Mutational analysis of an antibody Fv designed against a Lysobacter PilZ domain-containing protein

The starting design is an antibody Fv that sits across several strands and neighbouring loops of a PilZ domain-containing protein from Lysobacter. Both the structures and the effects on binding described here are computed, not measured.

Target: MHRFEESGEFEPEFQHLVVSNSAMFVMRFVIQRLVCDRLISQTNSLGRLSIGRSRSIDLATLRFHGQPLQKGDRVRLRVGAVGGVRRNGPSVAFVPFGGAAHFDVAGMTTRFSINRTTPDGSLLR

Starting design: VH: QVQLQESGPGLVKPSETLSLTCTVSGYSITGEYSWNWIRQPFGKGLEWMGYIDYDGYTNFNPSLKNRVTISRDTSKNQFSLKLSSVTAADTAVYYCARAEDAFTFDYWGQGTTVTVSS VL: DIQMTQSPSSLSASVGDRVTITCRASQDIDNLLNWYQQKPGKAPKLLIYYASNLESGVPSRFSGSGSGTDYTFTISSLQPEDIATYFCQQHDDDVATFGGGTKLEIK

Here is the predicted structure of the unmutated complex.
């Protein structure tokens, strides 16, 4: 039986982000670290992700100004379109040895979205 | 110990191409980070020129983009700047720098002065 | 393009004074702002990253604050070795833009 809780006492945490590019452009991205919704650091570029491709990122391997994440740290994607706009995705919390949060990037260079999804690609929020 | 060192001619004639090389020691330029060129006219502020990222992606200051090329030689652990069609306004100290998150410049070379003069 | 307005362009203060330097961005830059110190004849040195984080090895008398468009750099008690030019730098638009600098002198 699958159970989902939205109370403040439970929030799923993840070790991996899986990013799928359903947009009409090659994307580049970083992962940002937040404390109390304030941006405090981010990664170097994680490279390009071509149209129609997906990539799994192990948050435990990342460095944010030389520092690893700690359990409960909040992270989000920041995605850029070459010659276009930049957008921030929804944040999730980190845990070592955790599962994966899935994200889908969709739209055009000047107007796109970053959404949480199931592993199959269905929107979550 | 990460160290960056600029090298190249100190004098360039107007309309020619300025060419500089940064030699990096203590870290591979293909490891992680962006590798940047930043200049400072004497007694003035700093101007970011562009970077080449660890994976070879380049990005340039829009005000200079038609004149700037940045390349790398990974076998020599070097990256290089070319600035075409120089004028006296391009006279400056030129720095190479490593950046965390593309734009947080944590290691700098000592700088090299380039004068554009007939 | 995001413009950075740094003020003052110069200032003179006594040892022990509290020194404040400001930068204003032409749009919200989401704390993507760094502060650098440059002593004469030397390359700049990173002091503060992401508006308020002190770089390792930087004395605690240096601090940064602000959000949105308005950012402040503070030296709580000025020391003689703090004579330098200070620069802010934003990077919210995948370019780096420096403020015009503040030349700090001891009177």
């Amino acid at each position: 039986m699958h159970r989902f809780e939205e109370s403040g006492e439970f929030e799923p945490e993840f070790q991996h982000l899986v990013v799928s590019n359903s947009a009409m452009f090659v994307m580049r991205f970083v992962i940002q670290r937040l404390v109390c919704d304030r941006l405090i650091s981010q990664t170097n570029s994680l490279g390009r992700l071509s149209i129609g491709r997906s990539r799994s990122i192990d948050l435990a391997t990342l460095r944010f100004h030389g520092q690893p994440l700690q359990k409960g740290d909040r992270v989000r994607l920041r995605v850029g379109a070459v010659g276009g706009v930049r957008r921030n995705g929804p944040s999730v919390a980190f845990v070592p040895f955790g599962g994966a949060a899935h994200f889908d990037v969709a739209g055009m260079t000047t107007r796109f979205s970053i959404n949480r999804t199931t592993p199959d690609g269905s929107l979550l929020r | 110990q990460v160290q960056l060192q600029e090298s190249g001619p100190g004098l360039v004639k107007p309309s020619e191409t300025l060419s500089l090389t940064c030699t990096v020691s203590g870290y591979s330029i293909t490891g992680e980070y962006s590798w940047n060129w930043i200049r400072q006219p004497f007694g003035k502020g700093l101007e970011w020129m562009g970077y080449i990222d660890y994976d070879g992606y380049t990005n340039f200051n829009p005000s200079l983009k038609n004149r700037v090329t940045i390349s790398r030689d990974t076998s020599k652990n070097q990256f290089s700047l070319k600035l075409s069609s120089v004028t006296a306004a391009d006279t400056a100290v030129y720095y190479c720098a490593r950046a965390e998150d593309a734009f947080t410049f944590d290691y700098w070379g000592q700088g090299t002065t380039v004068t554009v003069s007939s | 393009d995001i413009q950075m307005t740094q003020s003052p362009s110069s200032l003179s203060a006594s040892v022990g004074d509290r020194v404040t330097i400001t930068c204003r961005a032409s749009q919200d830059i989401d704390n993507l702002l760094n502060w650098y110190q440059q002593k004469p004849g030397k390359a700049p040195k990173l002091l503060i990253y992401y508006a308020s984080n002190l770089e390792s090895g930087v004395p605690s008398r240096f601090s940064g604050s602000g959000s949105g468009t308005d950012y402040t750099f503070t030296i709580s008690s000025l020391q003689p070795e703090d004579i330098a030019t200070y620069f802010c730098q934003q990077h919210d638009d995948d370019v780096a833009t420096f403020g015009g600098g503040t030349k700090l002198e001891i009177k």

Numbering is sequential along each chain. Binder residues are marked heavy or light, and unmarked residues belong to the target. The heavy chain meets R28 and the loop around N44, the light chain covers the strand from L39 to Q42, and both reach H65. Light-chain aspartates pair with R76, R78 and R86. Each trial modifies the best design so far, called the working design.

The first trial makes light D93S in CDR-L3, where the aspartate hydrogen-bonds to R86 through its backbone. The variant is predicted to bind the target less tightly than the starting design, which is retained. The serine only grazes R86, and neighbouring light D94 stops packing against it. The aspartate may help position the loop beside this arginine.

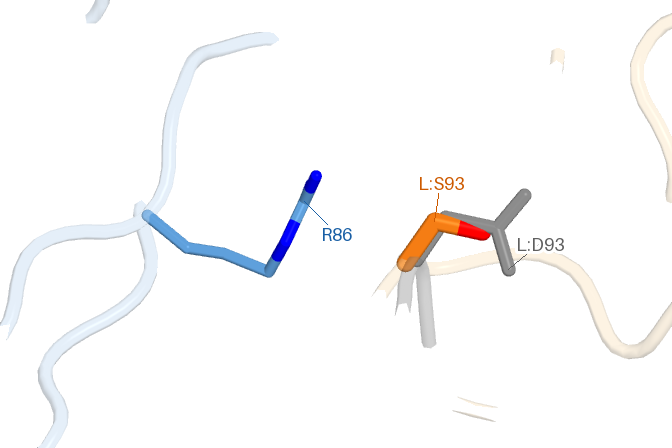
Light D93S beside R86, with the old side chain in gray, the new one in orange and the target in blue. Only one of the repeated predictions is pictured each time, with dashes for its possible hydrogen bonds; the discussion ignores those that don't recur across predictions.

The second trial makes light Y49L, at a framework position that packs against H65. The change increases predicted affinity and enters the working design. Leucine keeps the packing, while heavy E100 gains a hydrogen bond to H65 and light Y50 gains one to the Q42 backbone. The smaller hydrophobic side chain probably lets its neighbours settle against the target.

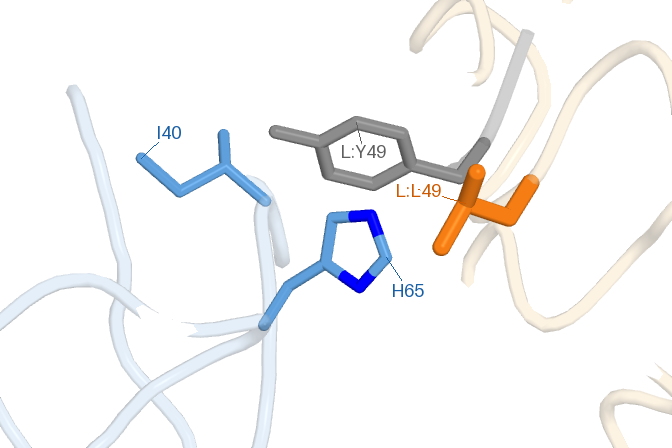
Light Y49L with I40 and H65.

The third trial makes heavy Y57Q in CDR-H2, replacing a ring that lies against R28, R48 and V82. The mutation greatly impairs modelled binding and is discarded. Glutamine finds no steady contact, and the salt bridge from heavy D53 to R28 disappears, although light D94 picks up that arginine. An aromatic face suits the flat, charged ends of arginines, and a flexible amide is probably a poor substitute.

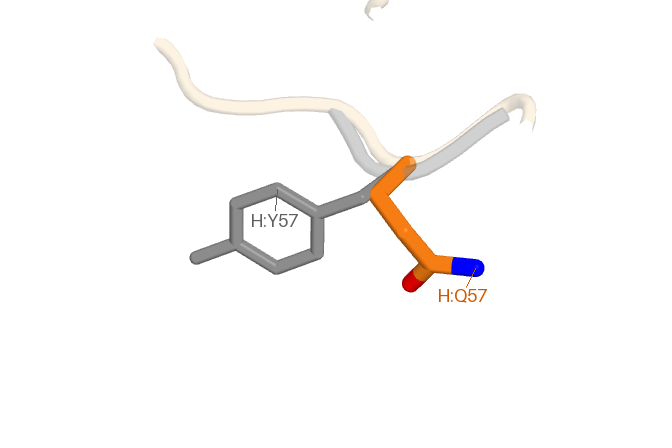
Heavy Y57Q, with the old binder laid onto the new pose and no target residue near enough to draw.

The fourth trial, heavy D53N, neutralises an aspartate that forms a salt bridge with R28. This neither helps nor hurts predicted binding appreciably, so the aspartate stays. The pose shifts, the asparagine hydrogen-bonds to N44, and heavy Y57 leaves R28. New contacts, including those of light D30 with Q32 and R78, may offset the losses.

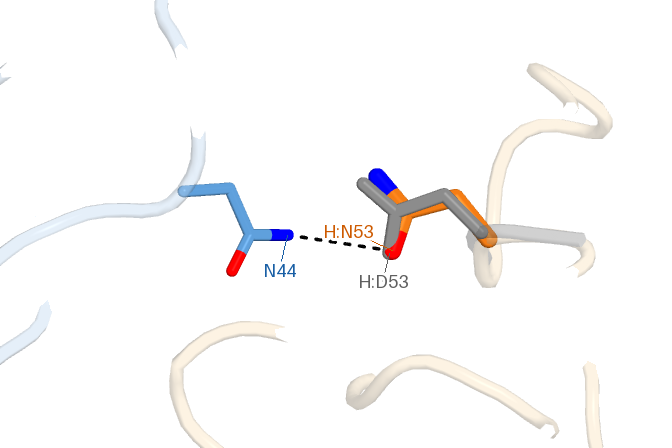
Heavy D53N near N44, with the old binder laid onto the new pose.

The fifth trial combines heavy Y57I, light E55L and light D92K. The tyrosine packs on R28, R48 and V82, the glutamate hydrogen-bonds to H65, and the aspartate holds R78 by a salt bridge and a backbone hydrogen bond. Carrying these mutations, the binder is much impaired in computed binding, and none is kept. Isoleucine retains only V82, leucine has no steady partner, and lysine keeps just the backbone bond while bringing positive charge near R78. Any of these could contribute.

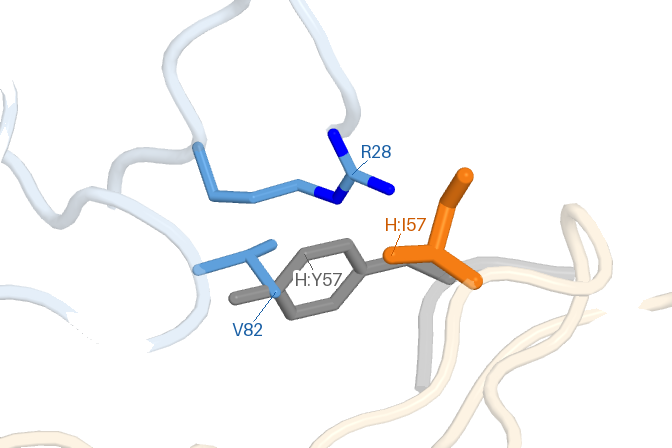
Heavy Y57I with R28 and V82, the old binder laid onto the new pose.

The sixth trial makes light D94Y, removing a salt bridge to R86. The mutation is expected to leave the binder far inferior to the working design and is dropped. Tyrosine only brushes G83 and R86, and the backbone bond from light D92 to R78 is lost. This arginine appears to need a charged partner more than a ring.

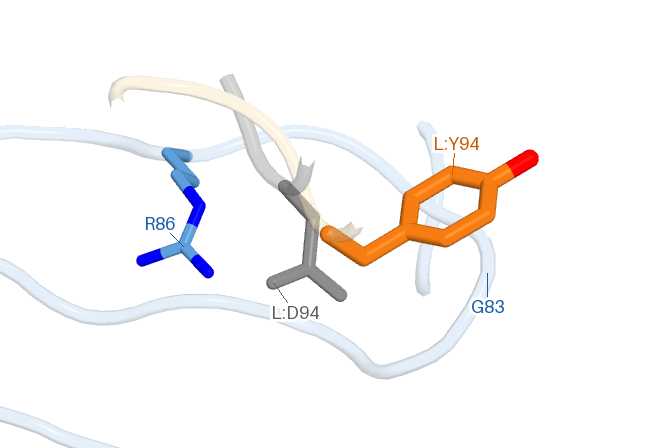
Light D94Y with G83 and R86.

The seventh trial combines heavy Y54R, light D30T and light Y50F. Heavy Y54 packs on S45 and hydrogen-bonds to the S45 and G47 backbones, while light D30 pairs with R76. Light Y50 lies along L39 to Q42 and bonds to the Q42 backbone. The resulting complex is predicted to be much weaker, and the set is rejected. Arginine scarcely reaches S45, threonine loses R76, and phenylalanine keeps the packing but lacks the hydroxyl for the hydrogen bond. The cost cannot be divided among them.

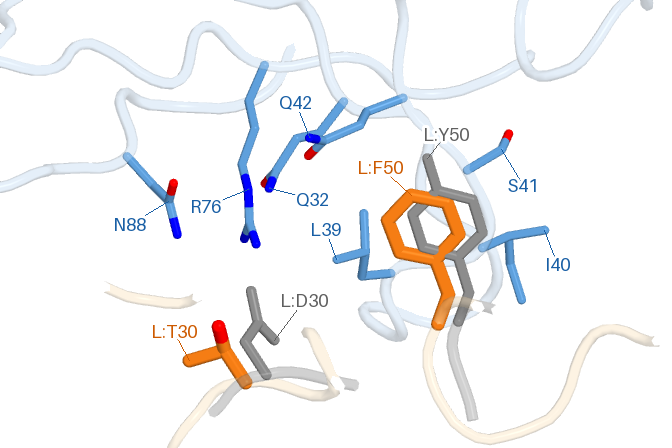
Light Y50F and D30T among Q32, L39 to Q42, R76 and N88.

The eighth trial changes that strand-covering tyrosine alone, with light Y50S. The substitution decreases predicted affinity, so the tyrosine stays. Serine makes only glancing contact with L39 and I40, and the pose shifts, breaking the hydrogen bonds from heavy Y54 to S45 and heavy E100 to H65. A hydroxyl without the ring is probably too short to span the strand.

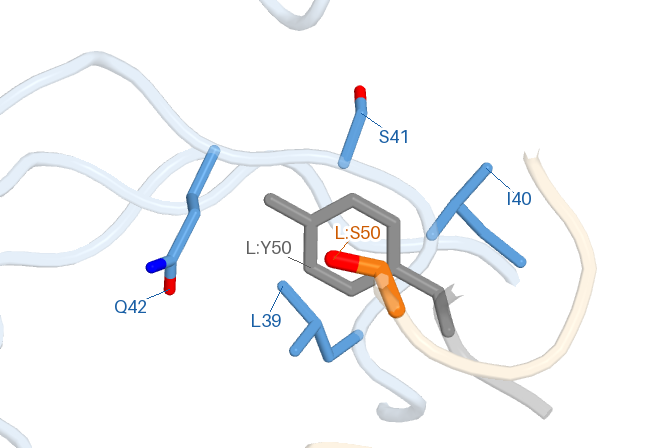
Light Y50S beside L39, I40, S41 and Q42.

The ninth trial combines light N31S, L32M and Y50L. The asparagine lightly touches R38 and L39, the leucine packs on L39, and the tyrosine covers L39 to Q42. Together the mutations impair modelled binding and are set aside. Serine has no steady contact, methionine packs on R78 instead of L39, and the new leucine misses I40 and the Q42 backbone bond. Thinner coverage of the strand is a plausible cause, though no mutation is isolated.

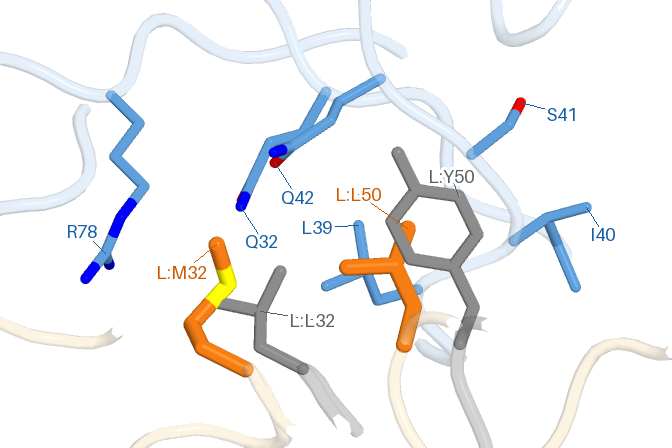
Light Y50L and L32M with Q32, L39 to Q42 and R78.

The tenth trial combines heavy Y57L, heavy F103N and light Y50K. The tyrosines cover the R28 patch and the L39 to Q42 strand respectively, whereas the phenylalanine has no steady target contact. The combination hurts predicted binding severely and is not adopted. In a shifted pose, leucine loses hold of the target, asparagine grazes N44, and lysine retains only I40, by packing and a backbone bond. Losing both tyrosines probably matters, and heavy F103 may also have supported its loop.

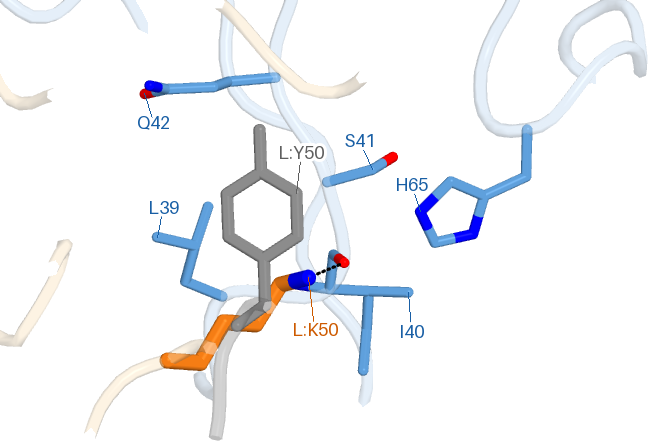
Light Y50K with L39 to Q42 and H65.

The eleventh trial makes heavy D101S in CDR-H3, where the aspartate packs on Q42 and bonds to N44 through its backbone. With serine, the binder is improved in computed binding and becomes the working design. Both contacts persist, and hydrogen bonds form to the backbones of Q42 and T43. A small hydroxyl, able to donate a hydrogen bond, likely suits this stretch of backbone better than a carboxylate.

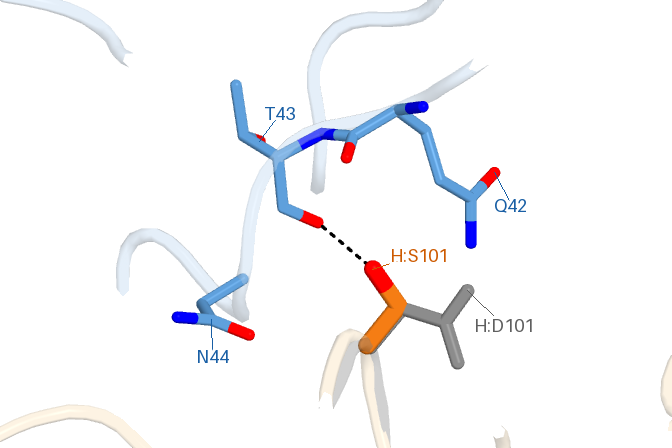
Heavy D101S with Q42, T43 and N44.

The twelfth trial combines heavy Y33R, light N31Y and light D92Y. Heavy Y33 grazes N44, light N31 now packs on R38, and light D92 holds R78 by its charge and its backbone. The set is expected to make the binder superior to the working design and is carried forward. Light Y31 covers both R38 and L39, light Y92 trades the salt bridge for packing on R78 while keeping the backbone bond, and heavy R33 remains marginal. The added aromatic surface may explain the gain, but credit belongs to the group.

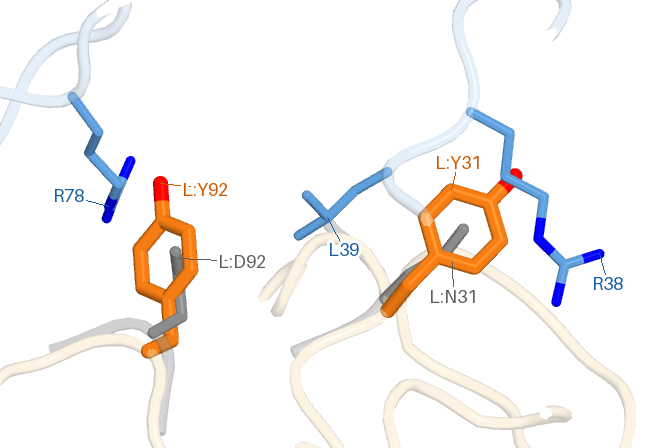
Light D92Y and N31Y with R38, L39 and R78.

The thirteenth trial makes heavy Y57K, at a tyrosine that now packs only on R28. This variant is predicted to bind far less tightly, and the working design stands. Lysine lies against R48 instead, and heavy D53 and D55 both lose their salt bridges to R28. As with glutamine, the missing ring is the likely problem, perhaps compounded by positive charge among arginines.

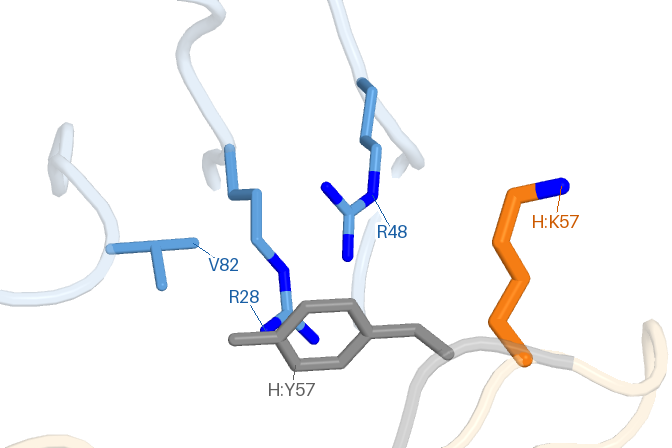
Heavy Y57K with R28, R48 and V82.

The fourteenth trial joins heavy Y57K with heavy S101V and light E55Y. The original residues respectively pack on R28, bond to Q42 and N44, and bond to H65. The changes sharply decrease modelled affinity and are discarded. The pose shifts, with lysine on V82, valine contacting S45 and R86, and the new tyrosine lacking a steady partner. Since heavy Y57K is already costly alone, little can be inferred about the other mutations.

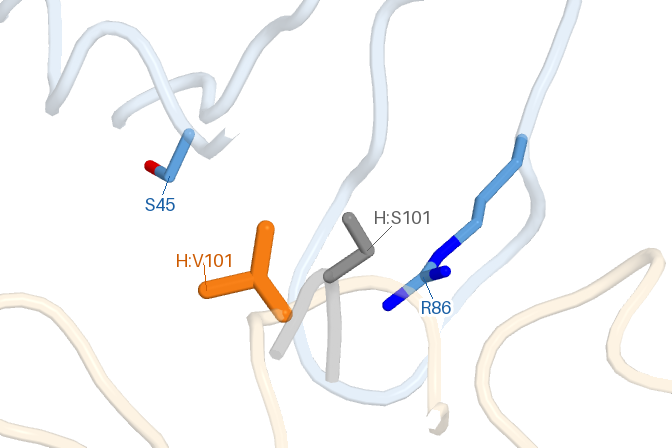
Heavy S101V with S45 and R86, the old binder laid onto the new pose.

The fifteenth trial makes heavy E32D in CDR-H1, shortening a residue whose backbone hydrogen-bonds to N44. It has essentially no effect on predicted binding, and glutamate is retained. Aspartate only skims N44, while heavy Y57 regains V82. The lost bond may be minor, or the new packing may compensate.

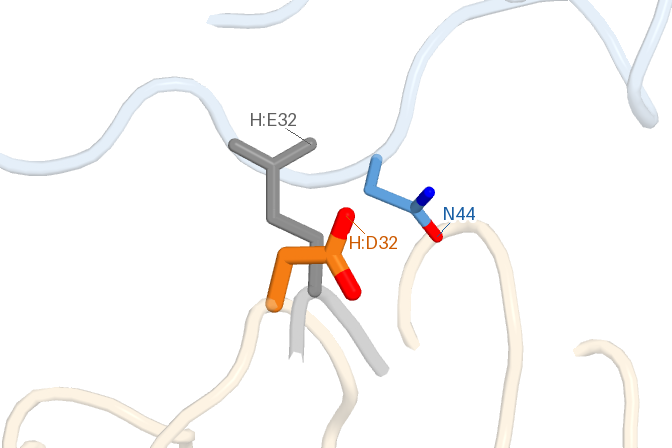
Heavy E32D beside N44.

The best design overall is that of the twelfth trial, carrying heavy Y33R and D101S with light N31Y, Y49L and D92Y. It is predicted to bind far better than the starting design, and its interface is modelled with confidence.

Final design: VH: QVQLQESGPGLVKPSETLSLTCTVSGYSITGERSWNWIRQPFGKGLEWMGYIDYDGYTNFNPSLKNRVTISRDTSKNQFSLKLSSVTAADTAVYYCARAESAFTFDYWGQGTTVTVSS VL: DIQMTQSPSSLSASVGDRVTITCRASQDIDYLLNWYQQKPGKAPKLLILYASNLESGVPSRFSGSGSGTDYTFTISSLQPEDIATYFCQQHYDDVATFGGGTKLEIK

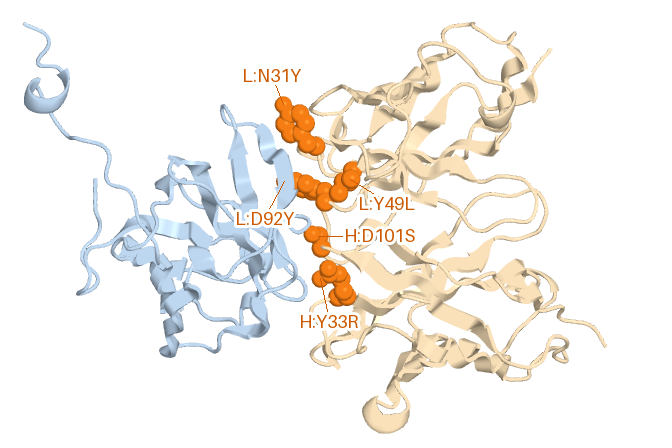
The final complex, with the target in pale blue, the binder in pale orange and the changed side chains as orange spheres.

Against this target, the predictions favor tyrosine at heavy 57, against R28, and at light 50, along L39 to Q42. Every variant replacing either fares worse, although several carry other mutations. They also favor a compact leucine at light 49 beside H65, and a small hydrogen-bonding serine at heavy 101 beside Q42 to N44. Tyrosines at light 31 and 92, covering R38, L39 and R78, are supported only as a group with heavy R33.

The target's arginines call for different partners. R86 is best served by aspartates at light 93 and 94, whereas R78 accepts a ring, and heavy D53 can give up its charge at little predicted cost. Heavy Y54, light D30 and light E55 are sensible to retain, though none is tested alone. The changes to avoid are replacing the ring at heavy 57, shrinking light 50 and removing negative charge beside R86.